User: A tryptophan in a loop marks the site I'm looking at on a YdhG-like domain-containing protein from a Clostridiales bacterium. How does this nanobody sit against it?

Target: MEEKKKLETIDEYIAEYPAELQVKMQELREFIKKCAPEATERISWGMPTFYIQGNLVHFAMNKGYIGLYPGESGVSVFIDDLADYTTTKGSIHLPLNKSMPYDLIKRIVEYRVDENKKIAQERLEKKKNKKK

Starting nanobody: QVQLQESGGGLVQAGGSLRLSCATSTHLSNLIIMAWFRQAPGKEREFVAVLLLVPLYTDYANSVKNRFTISRDNAKNTVYLQMNSLKPEDTAVYYCAAQSYLVEEEDLEAFANWGQGTQVTVSS

Computed backbone of the complex, before any changes:
């Protein structure tokens, strides 16, 4: 089998899909940008990824759903709100045949932004305390 | 916790092939990522191959690209490493590792579940 070329940008990833799916992924991508305007985009694990002081959230197209990968805490903290969705310990399945739960996605992404900033600040404060 | 068991190691002549298996105690749908690592005598453990289970994604260390292939069999809850064109430098203990959530690519040692390892020896 011939090795596939490694995708380097979210644009390149999205371009591999049919137009209808491109629209859905662009909508999600732009929504996450609004939730986390300081985050940068990259490809990690072959997936569209947002980054702010660590990986923030990934998403990927699967058969019949978009997978959202907000880290373990992004699932566990919101597990009660995710009762109508299929989840794993590290993923949320967003079916293509249902409305996107943008209010819930916003809460998850904002939680993860705050968590990444808090972890980064805690590491900085531990470094300052060790110098004393 | 998830139990991982490697098998398929052994002695092989240079240029030969082996297929390693990593059987899991859980359905593969409970995992997100599996990887193979190896450790040669006197060296640190090094990354070999990774498989993201959903969505499907693979990547390889440069030293094994185009010679090794990682794959899975969901019905058997097993991940494989097909090793072709083996070289003496591939001699090592091979470990499989698994995780139910994503780790950062820069932190490949963050896997929570490891197998016991299987020896691969490639004679010249």

Expert: Every structure and outcome here comes from computation, with nothing measured at the bench. Numbering sequentially along each chain, that residue is the target's Trp45, and the binder surrounds it with Ile33 from CDR1, Val50 and Tyr57 from CDR2, and Leu102, Glu105 and Leu108 from CDR3. Binder Ile32, Pro55 and Leu102 also meet the target's Tyr69. Each candidate is built on the best design so far, called the parent.

User: Is V103T an improvement over the parent?

Expert: No, it's a predicted step backward. This CDR3 position keeps its backbone hydrogen bond to target Trp45, but the binder's neighbouring Leu102 loses touch with target Tyr69. Swapping a methyl for a hydroxyl may disturb the loop's packing.

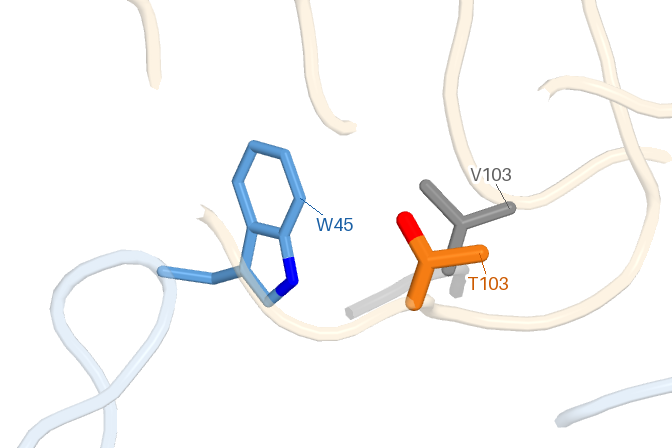
V103T is shown beside target Trp45, with the old side chain gray, the new one orange and the target blue. Dashes in these pictures mark polar contacts in a single prediction; the text goes by what most predictions agree on, which may be fewer bonds.

User: Do Y57R, Y101L and E104L together hold the target more firmly?

Expert: No, far less firmly, by prediction. In the parent, Tyr57 lies against target Trp45 and Gly46, Tyr101 against target Glu72, and Glu104 hydrogen-bonds to the backbone of target Asn55. With both rings and the carboxylate gone, the binder cannot be placed reliably, and no single mutation can be blamed.

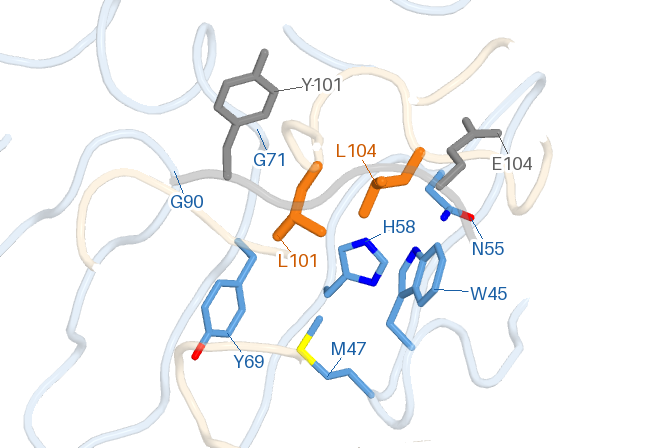
E104L and Y101L appear with target residues including Trp45, Asn55 and Tyr69.

User: Stronger or weaker with I32V, Y101S and E105Y?

Expert: Much weaker, as modelled. The mutations shorten Ile32, which touches target Tyr69 and Gly90, remove the ring beside target Glu72, and replace the glutamate bonded to the target's Trp45 backbone. No dependable pose emerges to show which matters most.

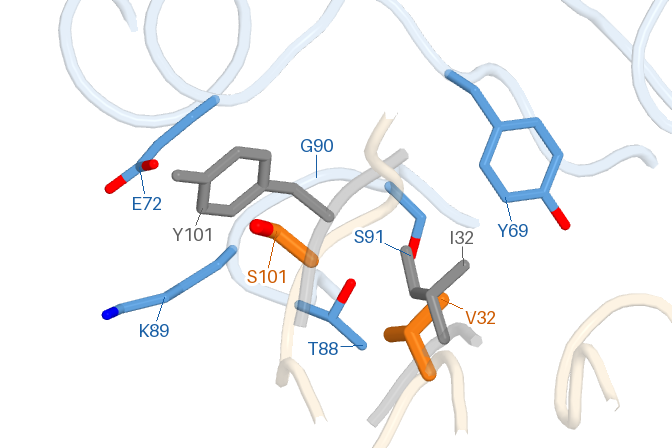
Y101S and I32V are drawn with target residues including Tyr69, Glu72 and Gly90.

User: Could V54G boost affinity?

Expert: Yes, binding is predicted to improve, making this the parent. In CDR2, Val54 makes a backbone hydrogen bond to target Tyr69, whereas glycine only grazes target Asn62, and binder Pro55 leaves target Met47. These contacts don't explain the gain; glycine's backbone freedom may let the loop settle with less strain.

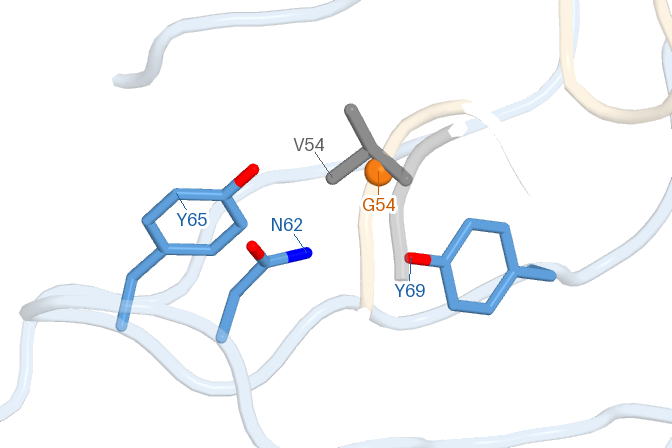
V54G is shown with target Asn62, Tyr65 and Tyr69.

User: Does the candidate with L52Y, T58M and F111L improve on the parent?

Expert: No, it's a large computed setback, with no trustworthy pose. Of the replaced residues, only Leu52 in CDR2 steadily touches the target, at Met47. Tyrosine might crowd that spot, though the other mutations could alter the loops' shape.

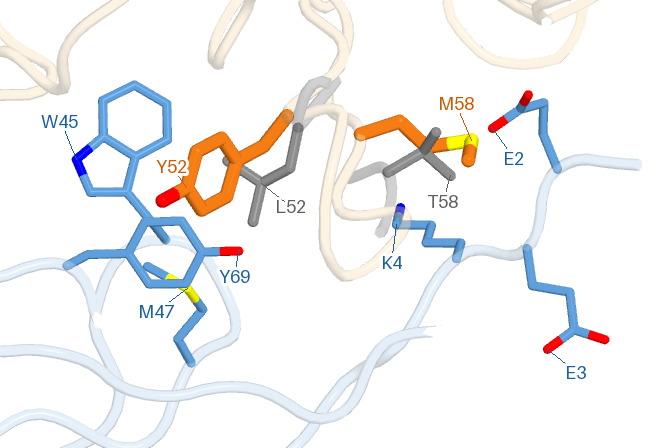
L52Y and T58M appear with target residues including Trp45, Met47 and Tyr69.

User: Does Y101F leave the target more firmly bound?

Expert: No, about as firmly in the prediction, so the parent stays. Either ring at this CDR3 position rests on target Glu72, suggesting that the hydroxyl adds little.

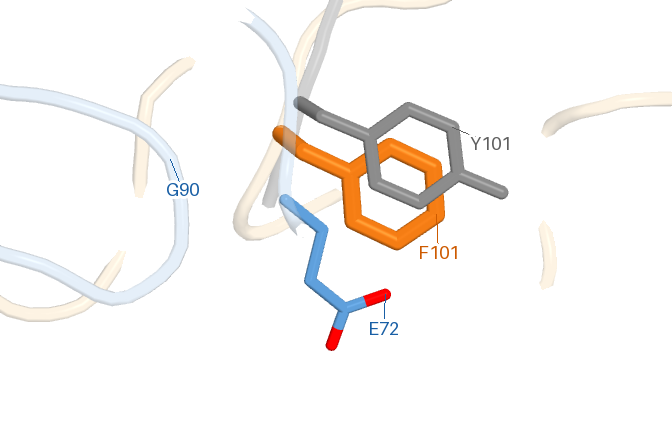
Y101F is drawn with target Glu72 and Gly90.

User: Which word fits binding with P55K, stronger or weaker?

Expert: Weaker, by a wide predicted margin. Lysine keeps this CDR2 position against target Ala60 and even adds a hydrogen bond to the backbone of target Met61. Proline's compact, rigid ring probably offers a fit or loop shape worth more than that bond.

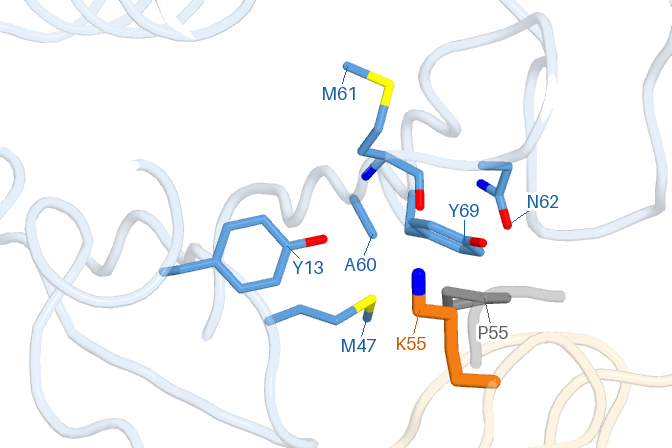
P55K appears with target residues including Ala60, Met61 and Asn62.

User: Could N30D, Y101F and E104S raise affinity?

Expert: Yes, a gain is expected, and all three carry forward. Position 30 in CDR1 has no steady target contact either way, and Phe101 stays on target Glu72. Ser104 gives up glutamate's hydrogen bond to target Asn55, only brushing that residue and Trp45. Y101F alone is neutral, which points toward the other mutations or the combination, but the contacts offer no clear cause.

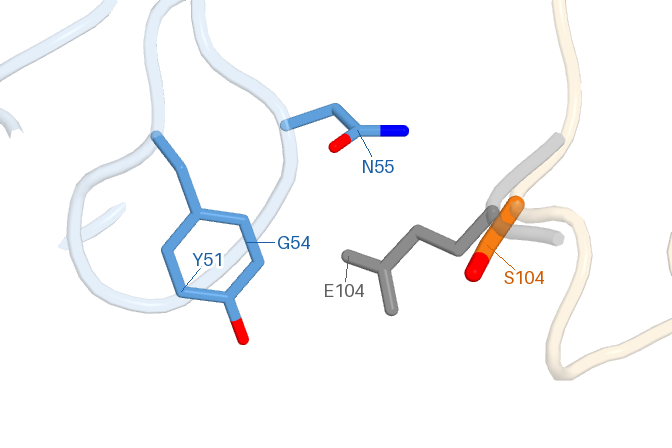
E104S is shown with target Tyr51, Gly54 and Asn55.

User: Is Y57D an improvement?

Expert: No, it's a big step backward in predicted binding, and the pose becomes uncertain. The binder's Tyr57 covers target Trp45 and Gly46, and a short, charged aspartate is probably a poor substitute against that largely nonpolar surface.

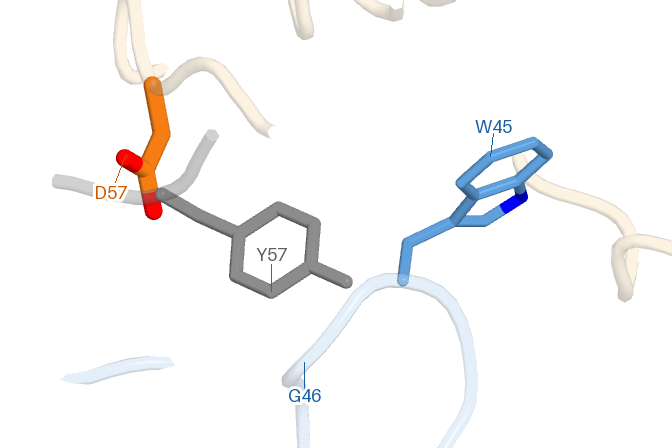
Y57D is drawn with target Trp45 and Gly46.

User: I'm curious whether S100D, E106D and A110K tighten the hold.

Expert: No, the modelled hold is about the same, and none is kept. Asp100 retains serine's packing on target Lys89 and its backbone bond to target Gly90, adding a salt bridge to that lysine. Binder positions 106 and 110 still lack steady target contacts. The cost of stripping water from the charges may cancel the bridge's benefit.

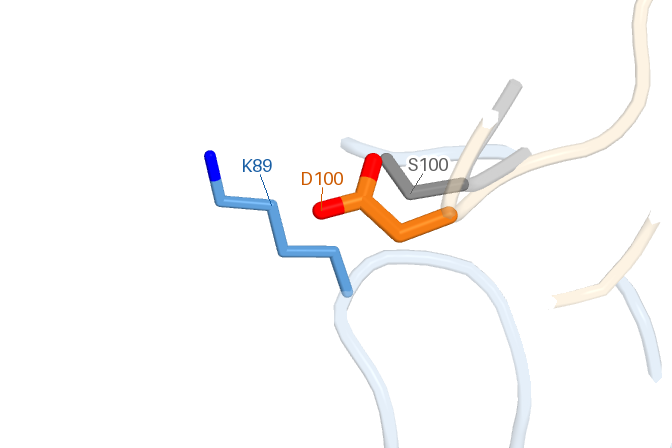
S100D appears beside target Lys89.

User: Stronger or weaker with I32Y, P55T and S100N?

Expert: Far weaker, the prediction says, with no reliable placement. All three positions touch the target in the parent: Ile32 at Tyr69 and Gly90, Pro55 at Ala60 and Asn62, and Ser100 at Lys89 and Gly90. Losing proline is a suspect, given P55K, but this candidate doesn't isolate it.

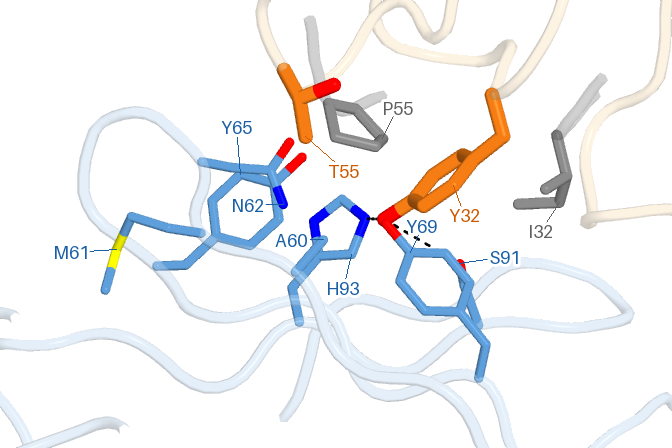
I32Y and P55T are shown with target residues including Ala60, Asn62 and Tyr69.

User: Could L108T boost binding?

Expert: No, binding is expected to stay level, so leucine remains. In this parent, Leu108 in CDR3 only skims target Trp45, and threonine makes no steady contact. There seems to be little to lose.

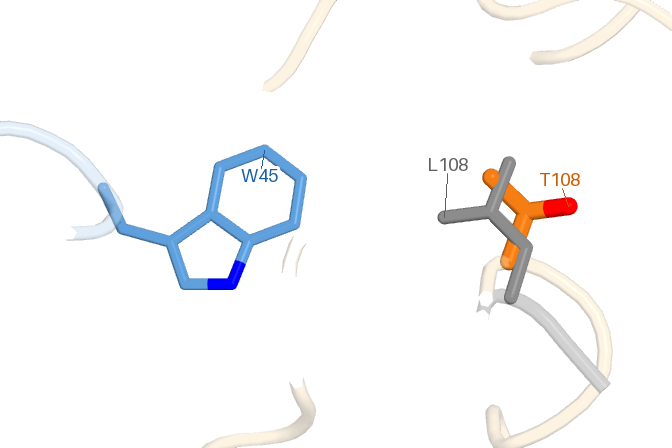
L108T is drawn with target Trp45.

User: Is Y57W any better than the parent?

Expert: No, it's computed to be on par, and tyrosine stays. Tryptophan covers the same target residues, Trp45 and Gly46, while binder Leu102 gains contact with Trp45. Set beside Y57D, this suggests that position 57 needs a broad ring and that either one serves.

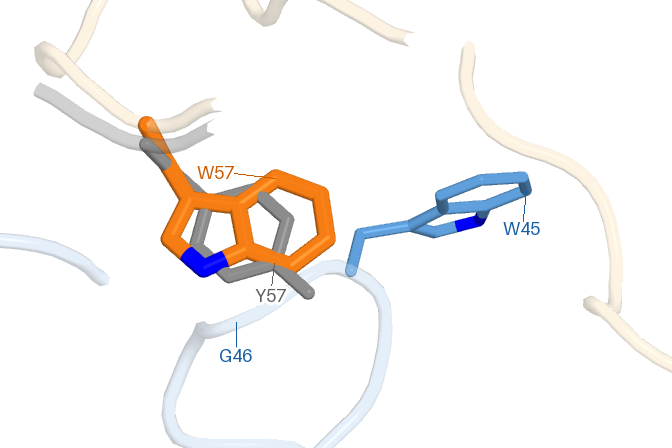
Y57W appears with target Trp45 and Gly46.

User: Do Q99V, V103T and E106D leave the target held more firmly?

Expert: Yes, more firmly as modelled, and this becomes the parent. The pose shifts. Asp106 hydrogen-bonds to target Ser44 and Asn55, where glutamate had no steady partner. Thr103 loses the backbone bond to target Trp45 and just reaches Asn55, while position 99 still makes no steady contact.

Elsewhere, binder Phe101 gains target Lys89, and binder Ser104 meets target Gly54 and pairs backbones with Asn55. In exchange, binder Leu102 leaves target Met47, and binder Glu105 releases target Ser44 and the Trp45 backbone. V103T hurts alone in the starting design, and E106D appears earlier in a neutral combination, so the benefit probably depends on context.

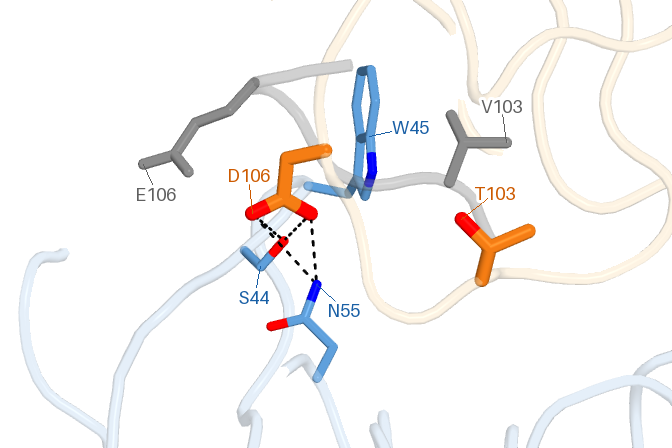
E106D and V103T are shown with target Ser44, Trp45 and Asn55, the old binder laid onto the new pose.

User: Is binding stronger or weaker with S100W?

Expert: Stronger, by prediction, and the mutation is kept. Serine's backbone bond to target Gly90 gives way to tryptophan packing against target Lys89, whose long hydrocarbon stem plausibly suits a flat ring. Binder Asp106 also trades its bond to target Ser44 for a salt bridge with Arg42, and binder Leu108 replaces Phe111 against target Trp45, so some of the gain may be indirect.

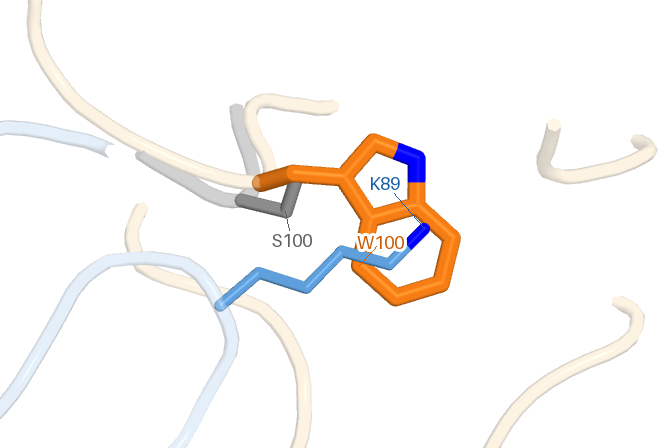
S100W is drawn beside target Lys89.

User: Might S29N, G54R and L102V increase affinity?

Expert: No, predicted binding falls sharply, and no pose is convincing. In the parent, Ser29 lightly touches target Thr88, Gly54 brushes target Asn62 and Tyr65, and Leu102 sits against target His58. Arginine may crowd CDR2, or valine may fall short of the histidine, but their effects can't be separated.

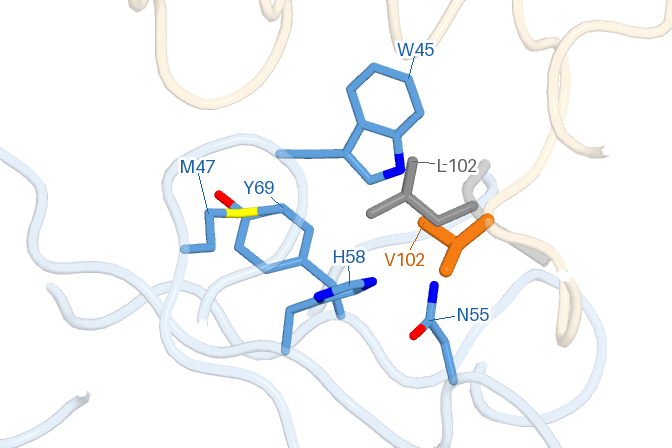
L102V appears with target residues including Trp45, His58 and Tyr69.

User: Is P55T alone an improvement?

Expert: No, it's a major predicted setback. Proline fits against target Ala60 and Asn62, whereas threonine only grazes those and Met61. Binder Phe101 also loses target Lys89, although binder Asp106 regains target Ser44. As with P55K, the likely loss is proline's shape and rigidity.

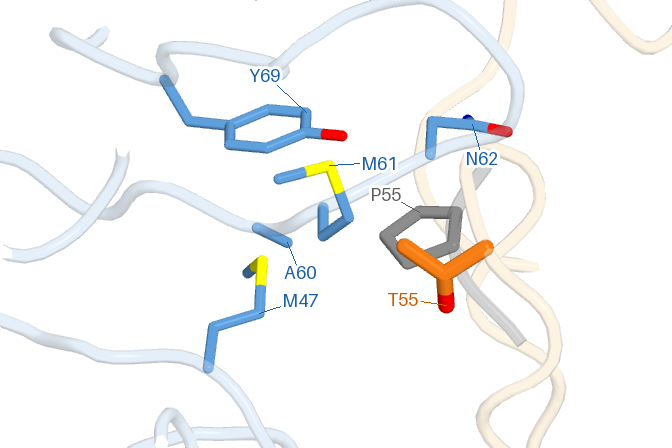
P55T is shown with target residues including Ala60, Met61 and Asn62.

User: Does D106L give a firmer grip?

Expert: No, the computed grip is much looser. Aspartate's salt bridge to target Arg42 and hydrogen bond to target Asn55 disappear. Leucine settles against target Trp45 instead, where binder Phe111 takes over from Leu108. That nonpolar contact apparently cannot repay the lost polar pairing.

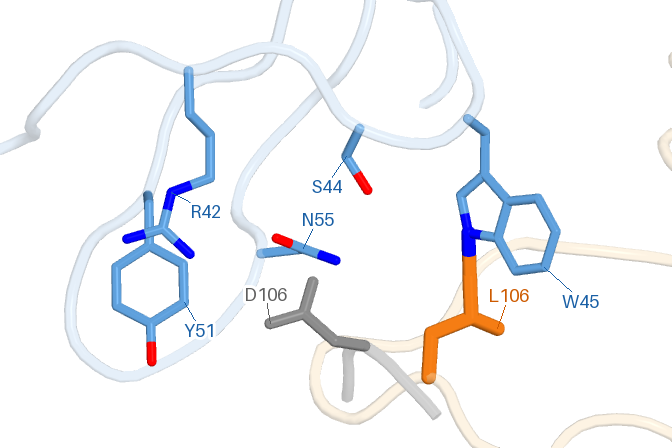
D106L is drawn with target residues including Arg42, Trp45 and Asn55.

User: Which design comes out best overall?

Expert: The S100W candidate, which carries N30D, V54G, Q99V, S100W, Y101F, V103T, E104S and E106D. It is predicted to bind far better than the starting nanobody, with a confidently modelled interface.

Its sequence: QVQLQESGGGLVQAGGSLRLSCATSTHLSDLIIMAWFRQAPGKEREFVAVLLLGPLYTDYANSVKNRFTISRDNAKNTVYLQMNSLKPEDTAVYYCAAVWFLTSEDDLEAFANWGQGTQVTVSS

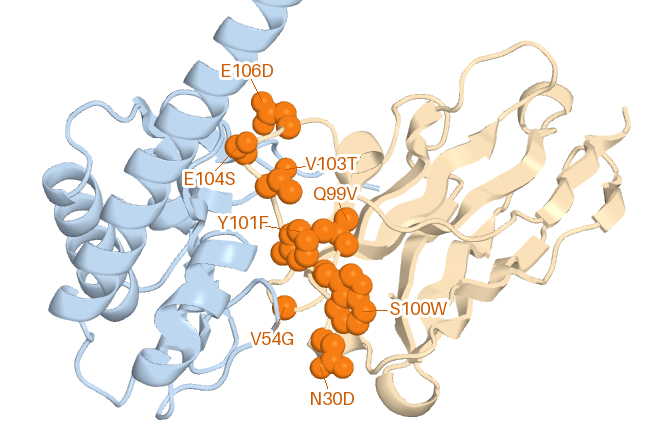
The whole final complex shows the target in pale blue and the binder in pale orange, with side chains that differ from the start as orange spheres.

User: What does this target want from a binder?

Expert: The predictions favor a nonpolar cradle for target Trp45, formed by binder Ile33, Val50 and an aromatic ring at 57, with Leu108 apparently a lesser contributor. They favor proline at binder position 55, against target Ala60 and Asn62, with glycine just before it. In CDR3, they favor tryptophan at 100 along target Lys89, a ring at 101 against target Glu72 and, in the final pose, aspartate at 106 to pair with target Arg42 and Asn55. Binder Ser104 adds a backbone bond to target Asn55, and binder Glu105 a salt bridge to target Arg123.

The clearest things to avoid are replacing the binder's Pro55, putting aspartate at 57 and exchanging Asp106 for a hydrophobic residue such as leucine. Binder Ile32, Leu52 and Leu102, which meet target Tyr69, Met47 and His58 respectively, also look worth keeping, though that evidence comes only from combined mutations. An extra hydrogen bond or salt bridge does not by itself ensure better predicted binding.